# A minibinder against a DUF2591 domain-containing protein

An isoleucine on a loop, flanked by a glycine and a proline, is the landmark of this site on a DUF2591 domain-containing protein from Burkholderiales. A short strand leads into that loop, and a helix lies alongside.

Target sequence: MGKKVSELEGAELDLWVLRAERGDPGLVIRGIPQPYSTEWSVGGPIIERERIELHTGSAGKPFWVAYCGAGDLRGTGDSALTAAMRAYVASKFGEEVPG

Starting binder sequence: SDEIIILNIKDGRIVAAIIYPAEQATEEQAKKYAEVVSKETGAEYYILSMNGNEKEINKLPEKQRKQLKEFLKKRRQ

Computed backbone of the complex, before any changes:
Amino acid sequence: MGKKVSELEGAELDLWVLRAERGDPGLVIRGIPQPYSTEWSVGGPIIERERIELHTGSAGKPFWVAYCGAGDLRGTGDSALTAAMRAYVASKFGEEVPG
Amino acid sequence: SDEIIILNIKDGRIVAAIIYPAEQATEEQAKKYAEVVSKETGAEYYILSMNGNEKEINKLPEKQRKQLKEFLKKRRQ
């Protein structure tokens, strides 16, 4: 029924970030998603506001891990922004978004 | 107040909508997100301008016009 947050990417991830900003997973959306996961000027303020922790992976393989929220919900990704936005979405909806 | 509405329609029913001020996105950006929602729902999408709203909305079949008005009424209360 739901989709794993680890599978969200690009425009789909950005849509779920907007839903997280609204606190509403619903299908009627006021506002349009922004490039949270691909532009630092857009996603960075969320990282700062939510105090999202970022860690880089082991040597020889680019890999990012982020933690967000009281439960330290994690996101991973090939970029820091993607990992951070996944962590943020997970902090609001859990590791699977409603679907 | 120049708003755009993207409707997702499946089996003759409105199943999702995105409503936003026109200055928030280019048409290309809006189509990208409409396609995401289309994949989520299995629905086709239609983009309408609400600044000439009655002309474009009146192009919808009566059932879909009524459903749209109910959607908008619930979200704007």

All structures here are computed, and each effect reflects how a modelled interface is rated, with nothing measured.

In the starting design, the binder's second strand forms backbone hydrogen bonds with target Leu27, Ile29 and Gly31. Its first helix meets the target helix and reaches the loop isoleucine, Ile32, while its third helix touches target Val28. Each variant is built on, and compared with, the best design so far, called the working design.

## The paired strands

The first variant has leucine in place of Ile18 and methionine in place of Ile19, both on the binder's second strand. Ile18 rests against target Ile29, while Ile19 lies against Arg30 and forms backbone hydrogen bonds with Ile29 and Gly31. The result is a large predicted loss. The binder cannot be placed reliably, and the effects of the two mutations cannot be separated here.

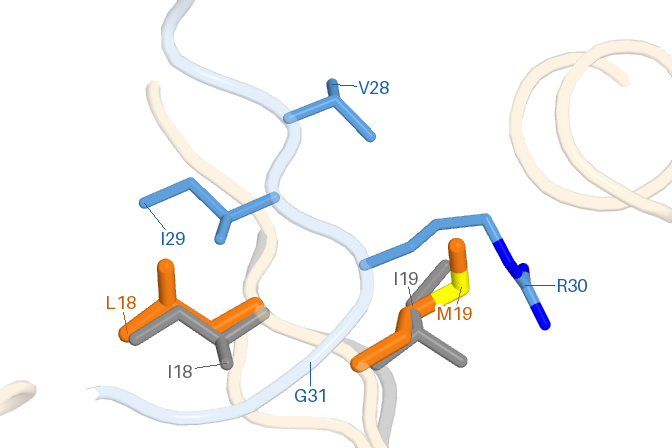
Leucine in place of Ile18 and methionine in place of Ile19, overlaid on the earlier pose, with old side chains gray, new ones orange and target Val28 to Gly31 blue. Throughout, dashed lines are the polar contacts of just the one model drawn; the discussion ignores those that don't recur across predictions.

Serine in place of Ile19 alters only the binder residue that pairs with target Ile29 and Gly31 and leans on Arg30. The modelled interface deteriorates sharply, leaving no dependable arrangement. Serine has the same backbone groups, so the likely cause is the loss of a hydrophobic, strand-favoring side chain.

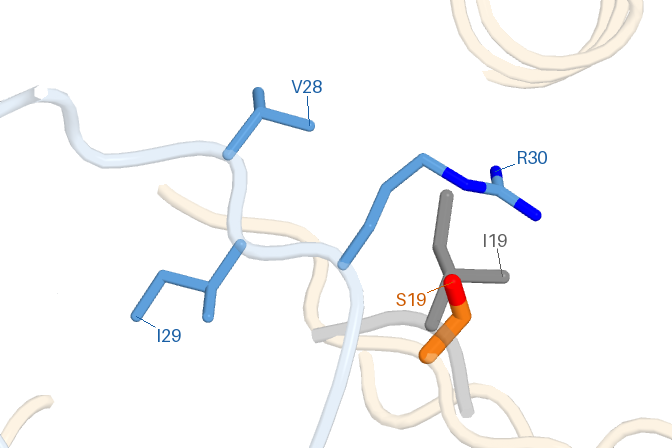
Serine in place of Ile19, overlaid on the earlier pose beside target Val28, Ile29 and Arg30.

Leucine in place of Ile18, the binder's contact with target Ile29, now appears alone. It comes out far behind in the prediction, with the binder's position uncertain. The two side chains are isomers, which suggests that shape matters here: isoleucine branches next to the backbone, a feature that suits strands.

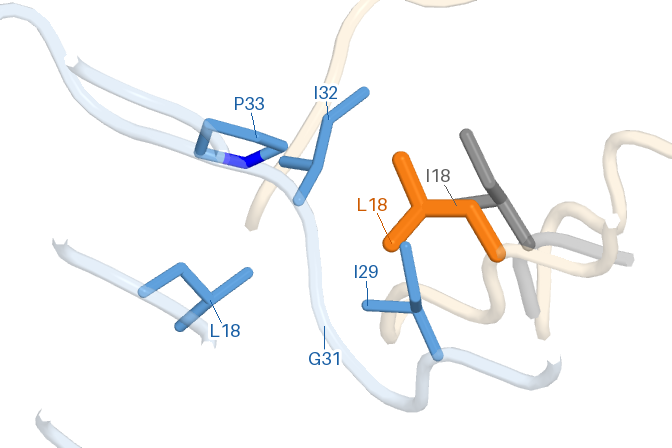
Leucine in place of binder Ile18, overlaid on the earlier pose near target Ile29, Ile32 and the target's own Leu18.

## The third helix

Valine goes in place of Arg75, a residue of the binder's third helix with no consistent target contact. This brings a predicted gain, and the variant becomes the working design. Val75 makes a backbone hydrogen bond to target Arg30. Removing a positive charge near that arginine plausibly lets the helix approach.

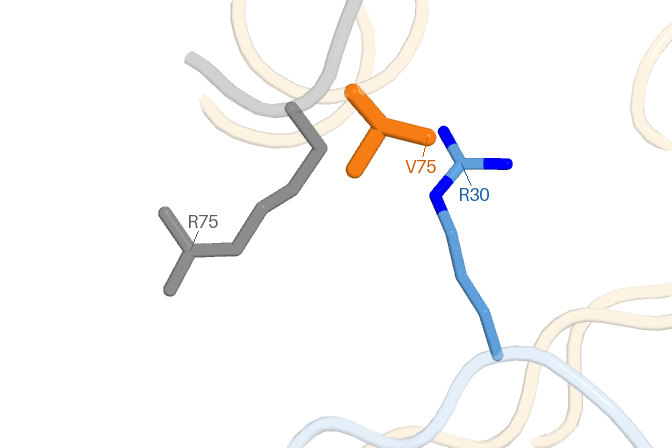
Valine in place of Arg75 near target Arg30, with the old binder overlaid on the new pose.

## Along the target's loop and helix

The next variant carries leucine in place of Ala17 and histidine in place of Tyr20. Binder Ala17 pairs through its backbone with target Leu27 and Ile29, and Tyr20 covers Gly31 and Ile32. The predicted loss is large, and no trustworthy complex emerges. Leucine may crowd the paired strands, though histidine could also be responsible.

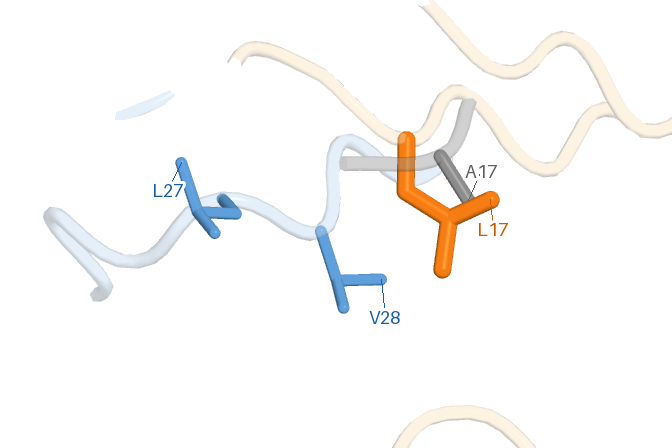
Leucine in place of Ala17, beside target Leu27 and Val28.

Aspartate in place of Gln24 comes together with arginine in place of Glu40. Gln24, in a binder loop, only grazes target Gly31, Ile32 and Gln34. Glu40, on the first helix, forms a salt bridge with target Arg19 and a hydrogen bond with Trp16, while sitting near the like-charged Glu12. The variant falls far behind in the prediction and has no reliable placement. A positive charge facing Arg19 is a plausible cause, but neither mutation is isolated.

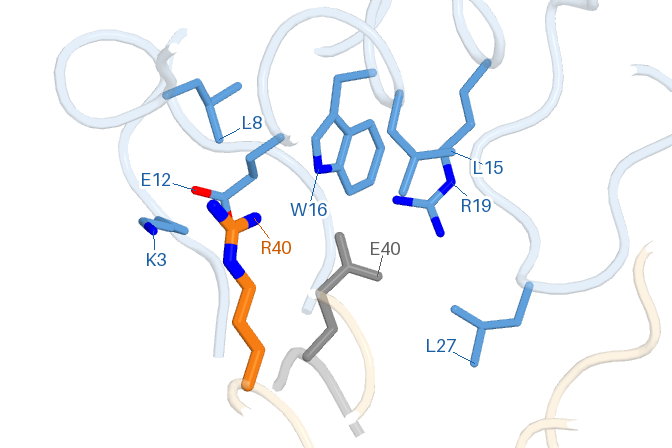
Arginine in place of Glu40, overlaid on the earlier pose near target Glu12, Trp16 and Arg19.

On the binder's second strand, isoleucine goes in place of Ala16, which touches target Leu27, and phenylalanine in place of Tyr20, which lies over Gly31 and Ile32. The modelled interface deteriorates severely. With the geometry unresolved, crowding at Leu27 cannot be told apart from loss of the tyrosine hydroxyl.

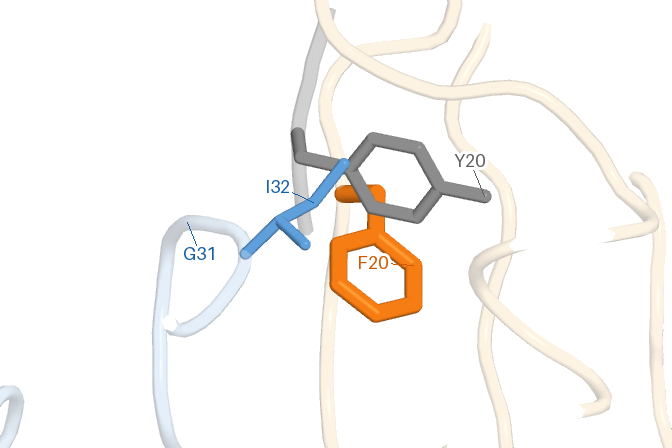
Phenylalanine in place of Tyr20, beside target Gly31 and Ile32.

Lysine in place of Gln24 changes the binder loop where it brushes target Gly31, Ile32 and Gln34. A large predicted loss follows, and the docking becomes uncertain. Such light contacts do not explain so large an effect, although a charge may be unwelcome beside Ile32.

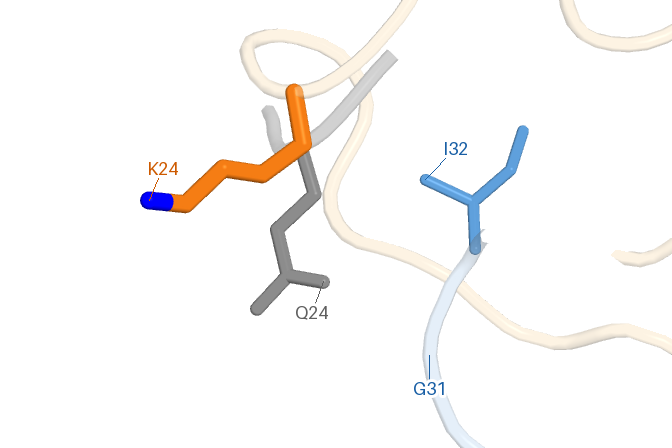
Lysine in place of Gln24, near target Gly31 and Ile32.

Isoleucine goes in place of Tyr33, which reaches from the binder's first helix to target Ala11, Ile32 and Pro33. In the prediction this comes out far behind, without a settled complex. A shorter side chain probably cannot span the target's helix and loop as the ring does.

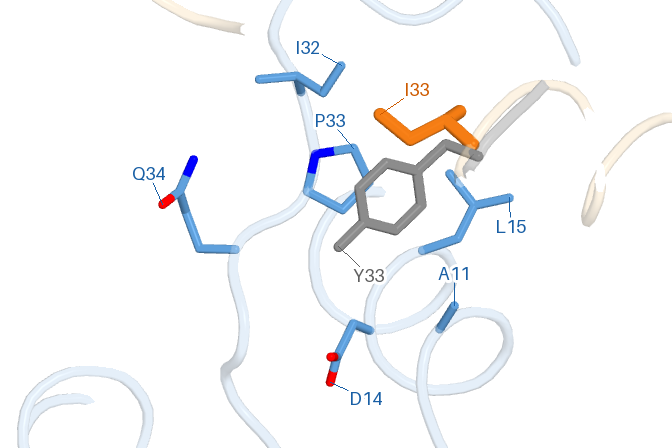
Isoleucine in place of Tyr33, overlaid on the earlier pose near target Ala11, Ile32 and Pro33.

Another variant combines valine in place of Ile19 with methionine in place of Glu40. Binder Ile19 pairs with the backbone of target Ile29 and Gly31, and Glu40 bonds to Trp16 and Arg19. The outcome is a predicted loss. Val19 keeps the backbone bonds, Met40 settles against target Leu15 and Trp16, and binder Ala17 and Val75 gain contact with Val28. The added nonpolar contact may not repay the lost polar bonds of Glu40, though the smaller Val19 could contribute.

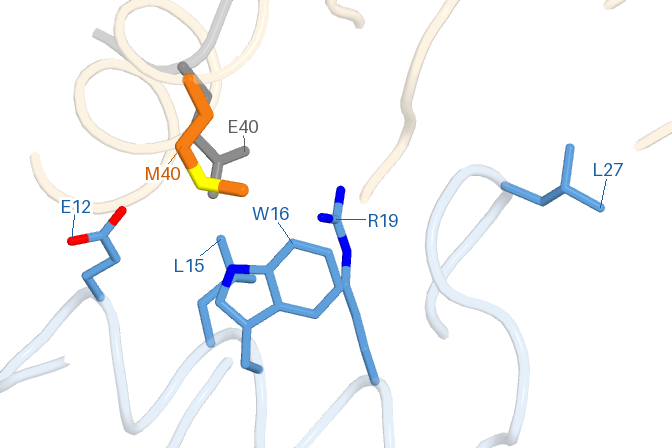
Methionine in place of Glu40, among target Glu12, Leu15, Trp16 and Arg19.

Arginine in place of Tyr20 is a single mutation where the binder covers target Gly31 and Ile32. The modelled interface deteriorates greatly, and its new contacts cannot be read with confidence. A long, charged side chain is probably a poor match for this nonpolar stretch of loop.

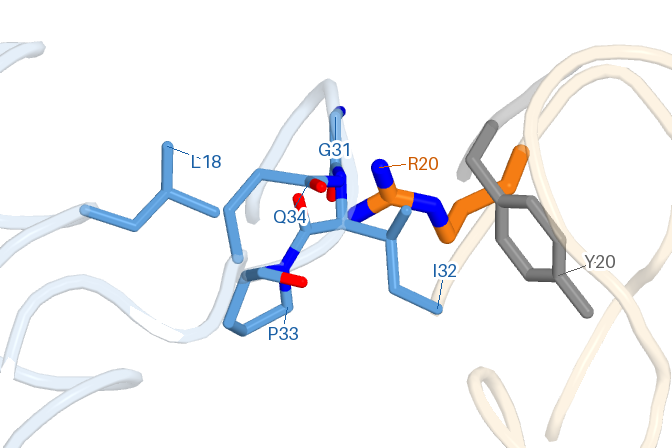
Arginine in place of Tyr20, overlaid on the earlier pose along target Gly31 to Gln34.

Leucine in place of Tyr33 returns to the binder's contact with target Ala11, Ile32 and Pro33. It gives a large predicted loss and no well-defined complex. Leucine suits helices better than isoleucine does, so the shortcoming they share is more likely the missing ring or its hydroxyl.

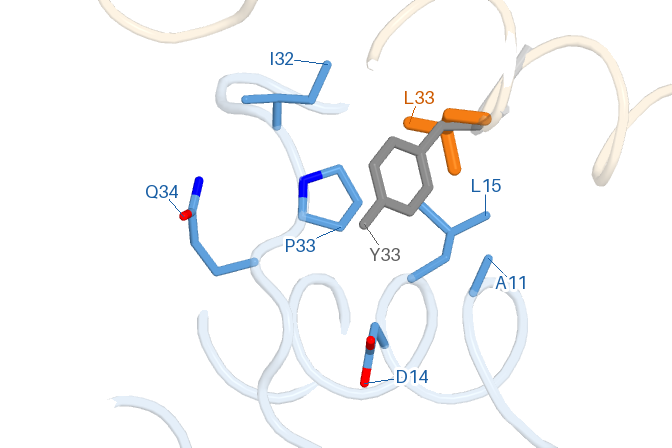
Leucine in place of Tyr33, overlaid on the earlier pose near target Ala11, Leu15, Ile32 and Pro33.

Glycine in place of Tyr20 is paired with leucine in place of Val75. Binder Tyr20 lies over target Gly31 and Ile32, and Val75 has its backbone hydrogen bond to Arg30. The modelled interface improves, and both mutations enter the working design. Leu75 fits against target Val28 and Arg30, while Gly20 keeps only faint contact with the loop. Binder Ile4 and Gln24 now press against Ile32, and Gln24 adds a backbone hydrogen bond to Gln34. Leucine's longer reach may help, and removing the ring may let neighbors close around Ile32, but neither mutation can be credited alone.

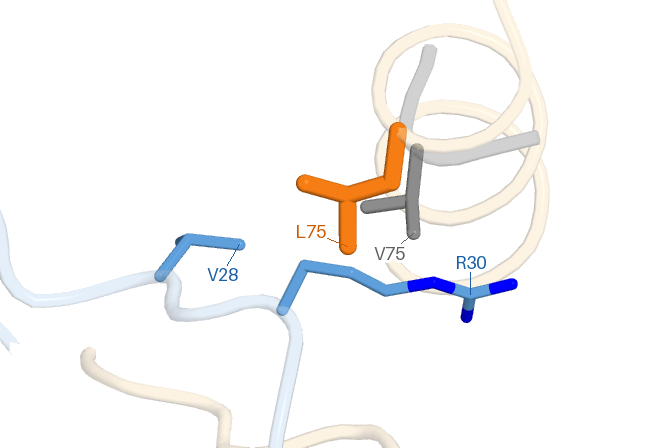
Leucine in place of Val75 beside target Val28 and Arg30, with the old binder overlaid on the new pose.

Next come methionine in place of Ala17 and glutamine in place of Tyr33. Binder Ala17 pairs with target Leu27 and Ile29. Tyr33 touches Ala11, Ile32 and Pro33, and now also forms a hydrogen bond to the Pro33 backbone. This variant comes out far behind in the prediction, its position unresolved. Losing the tyrosine may be enough, given its earlier replacements, and bulk at position 17 could add to the cost.

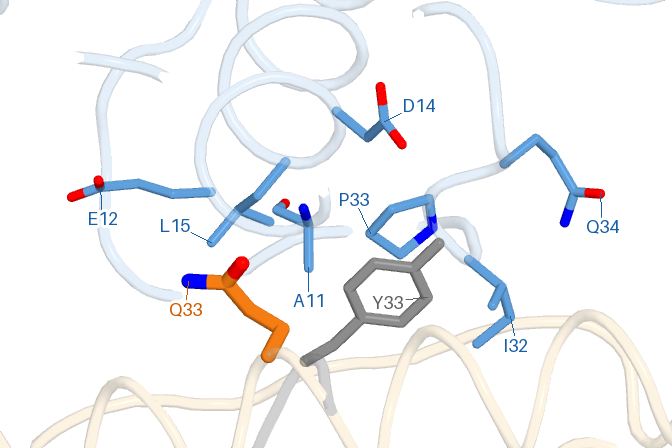
Glutamine in place of Tyr33, overlaid on the earlier pose near target Ala11, Ile32 and Pro33.

Lysine goes in place of Val36, where the binder's first helix meets target Ala11, Glu12 and Leu15. The predicted loss is large, with no credible placement. Although Glu12 offers an opposite charge, the spot seems to need a compact nonpolar group, and partly burying a lysine would be costly.

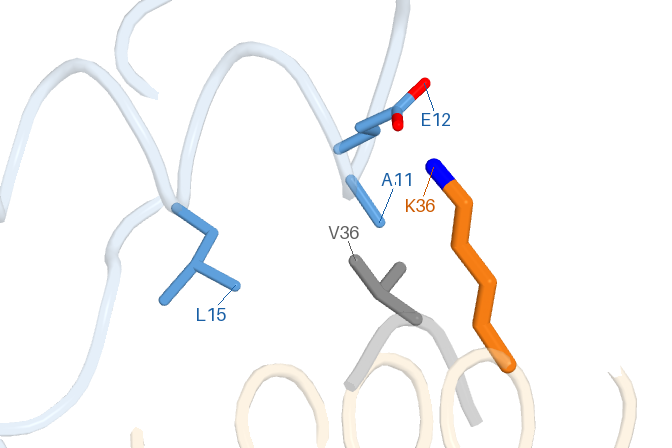
Lysine in place of Val36, overlaid on the earlier pose against target Ala11, Glu12 and Leu15.

## Around the target's strand

Isoleucine in place of Phe71 alters the binder's third helix where it rests on target Val28. The variant comes out ahead in the prediction and becomes the working design. Ile71 only skims Val28, so the contacts do not explain the gain. Perhaps the smaller side chain lets the helix sit more comfortably.

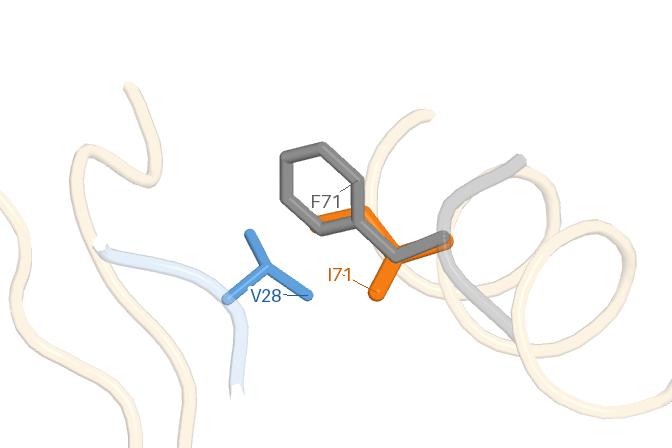
Isoleucine in place of Phe71, beside target Val28.

Isoleucine in place of Ala16 is now combined with leucine in place of Tyr33. Binder Ala16 touches target Leu27, while Tyr33 spans Ala11, Ile32 and Pro33 and bonds to the proline's backbone. The modelled interface deteriorates steeply, and no firm geometry remains. Leu33 already gives a large loss by itself in an earlier design, so this says little about position 16.

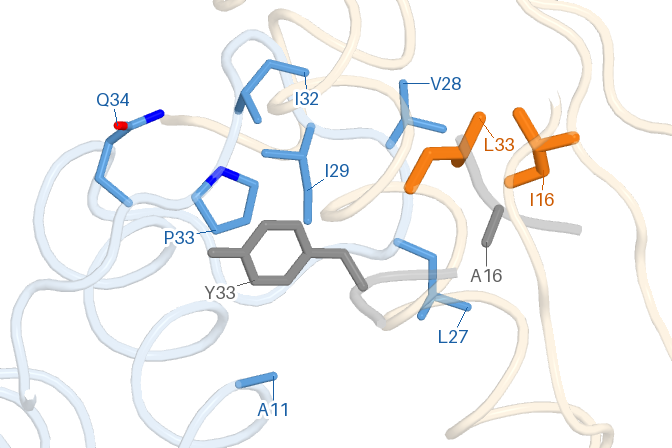
Isoleucine in place of Ala16 and leucine in place of Tyr33, overlaid on the earlier pose near target Ala11, Leu27, Ile32 and Pro33.

Tryptophan goes in place of Glu3 on the binder's first strand. This glutamate forms a salt bridge with target Arg30 in the starting design but has no lasting contact in the working design. The mutation brings a predicted loss. Trp3 finds no stable partner either, although binder Gln24 gains a hydrogen bond to the backbone of target Ile32 and Ala25 gains contact with that residue. These contacts leave the loss unexplained.

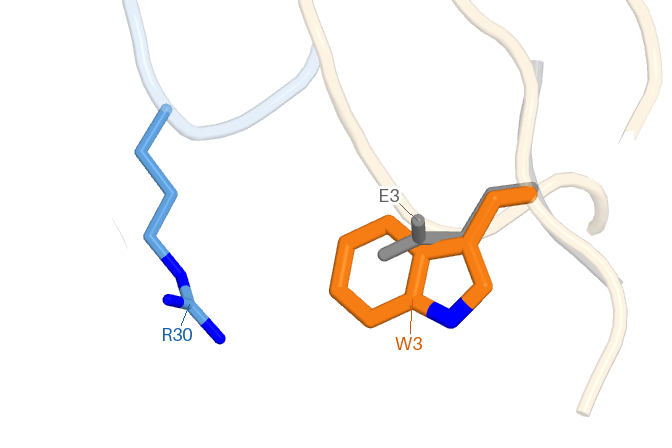
Tryptophan in place of Glu3, shown with target Arg30.

## The whole interface

The best design carries glycine in place of Tyr20, isoleucine in place of Phe71 and leucine in place of Arg75. It comes out far ahead of the start in the prediction, and its interface is modelled with confidence.

Final binder sequence: SDEIIILNIKDGRIVAAIIGPAEQATEEQAKKYAEVVSKETGAEYYILSMNGNEKEINKLPEKQRKQLKEILKKLRQ

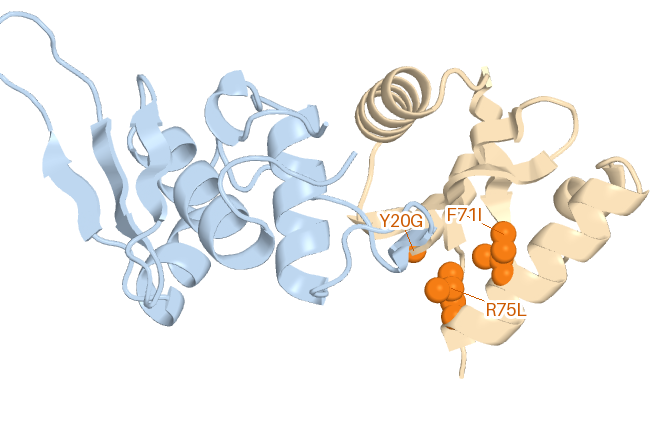
The final complex, with the target pale blue, the binder pale orange and side chains that differ from the start as orange spheres.

The predictions favor a binder whose positions 17 and 19 pair with the backbone of target Leu27, Ile29 and Gly31. That strand does best with isoleucine at 18 and 19 and alanine at 16 and 17, though larger residues at the latter two appear only alongside other mutations. Binder Ile4, Ile18, Gln24 and Tyr33 surround target Ile32. On the first helix, the preferred set is tyrosine at 33 to bridge the target's helix and loop, a compact valine at 36, and glutamate at 40 facing target Trp16 and Arg19. The third helix is favored with aliphatic residues at 71 and 75, near target Val28 and Arg30, and position 20 needs no side chain, at least in the company of Leu75.

The predictions argue against positive charge at binder positions 20, 24, 36 and 75, against serine at 19 or tryptophan at 3, and against treating hydrophobic residues as interchangeable at 18 and 33.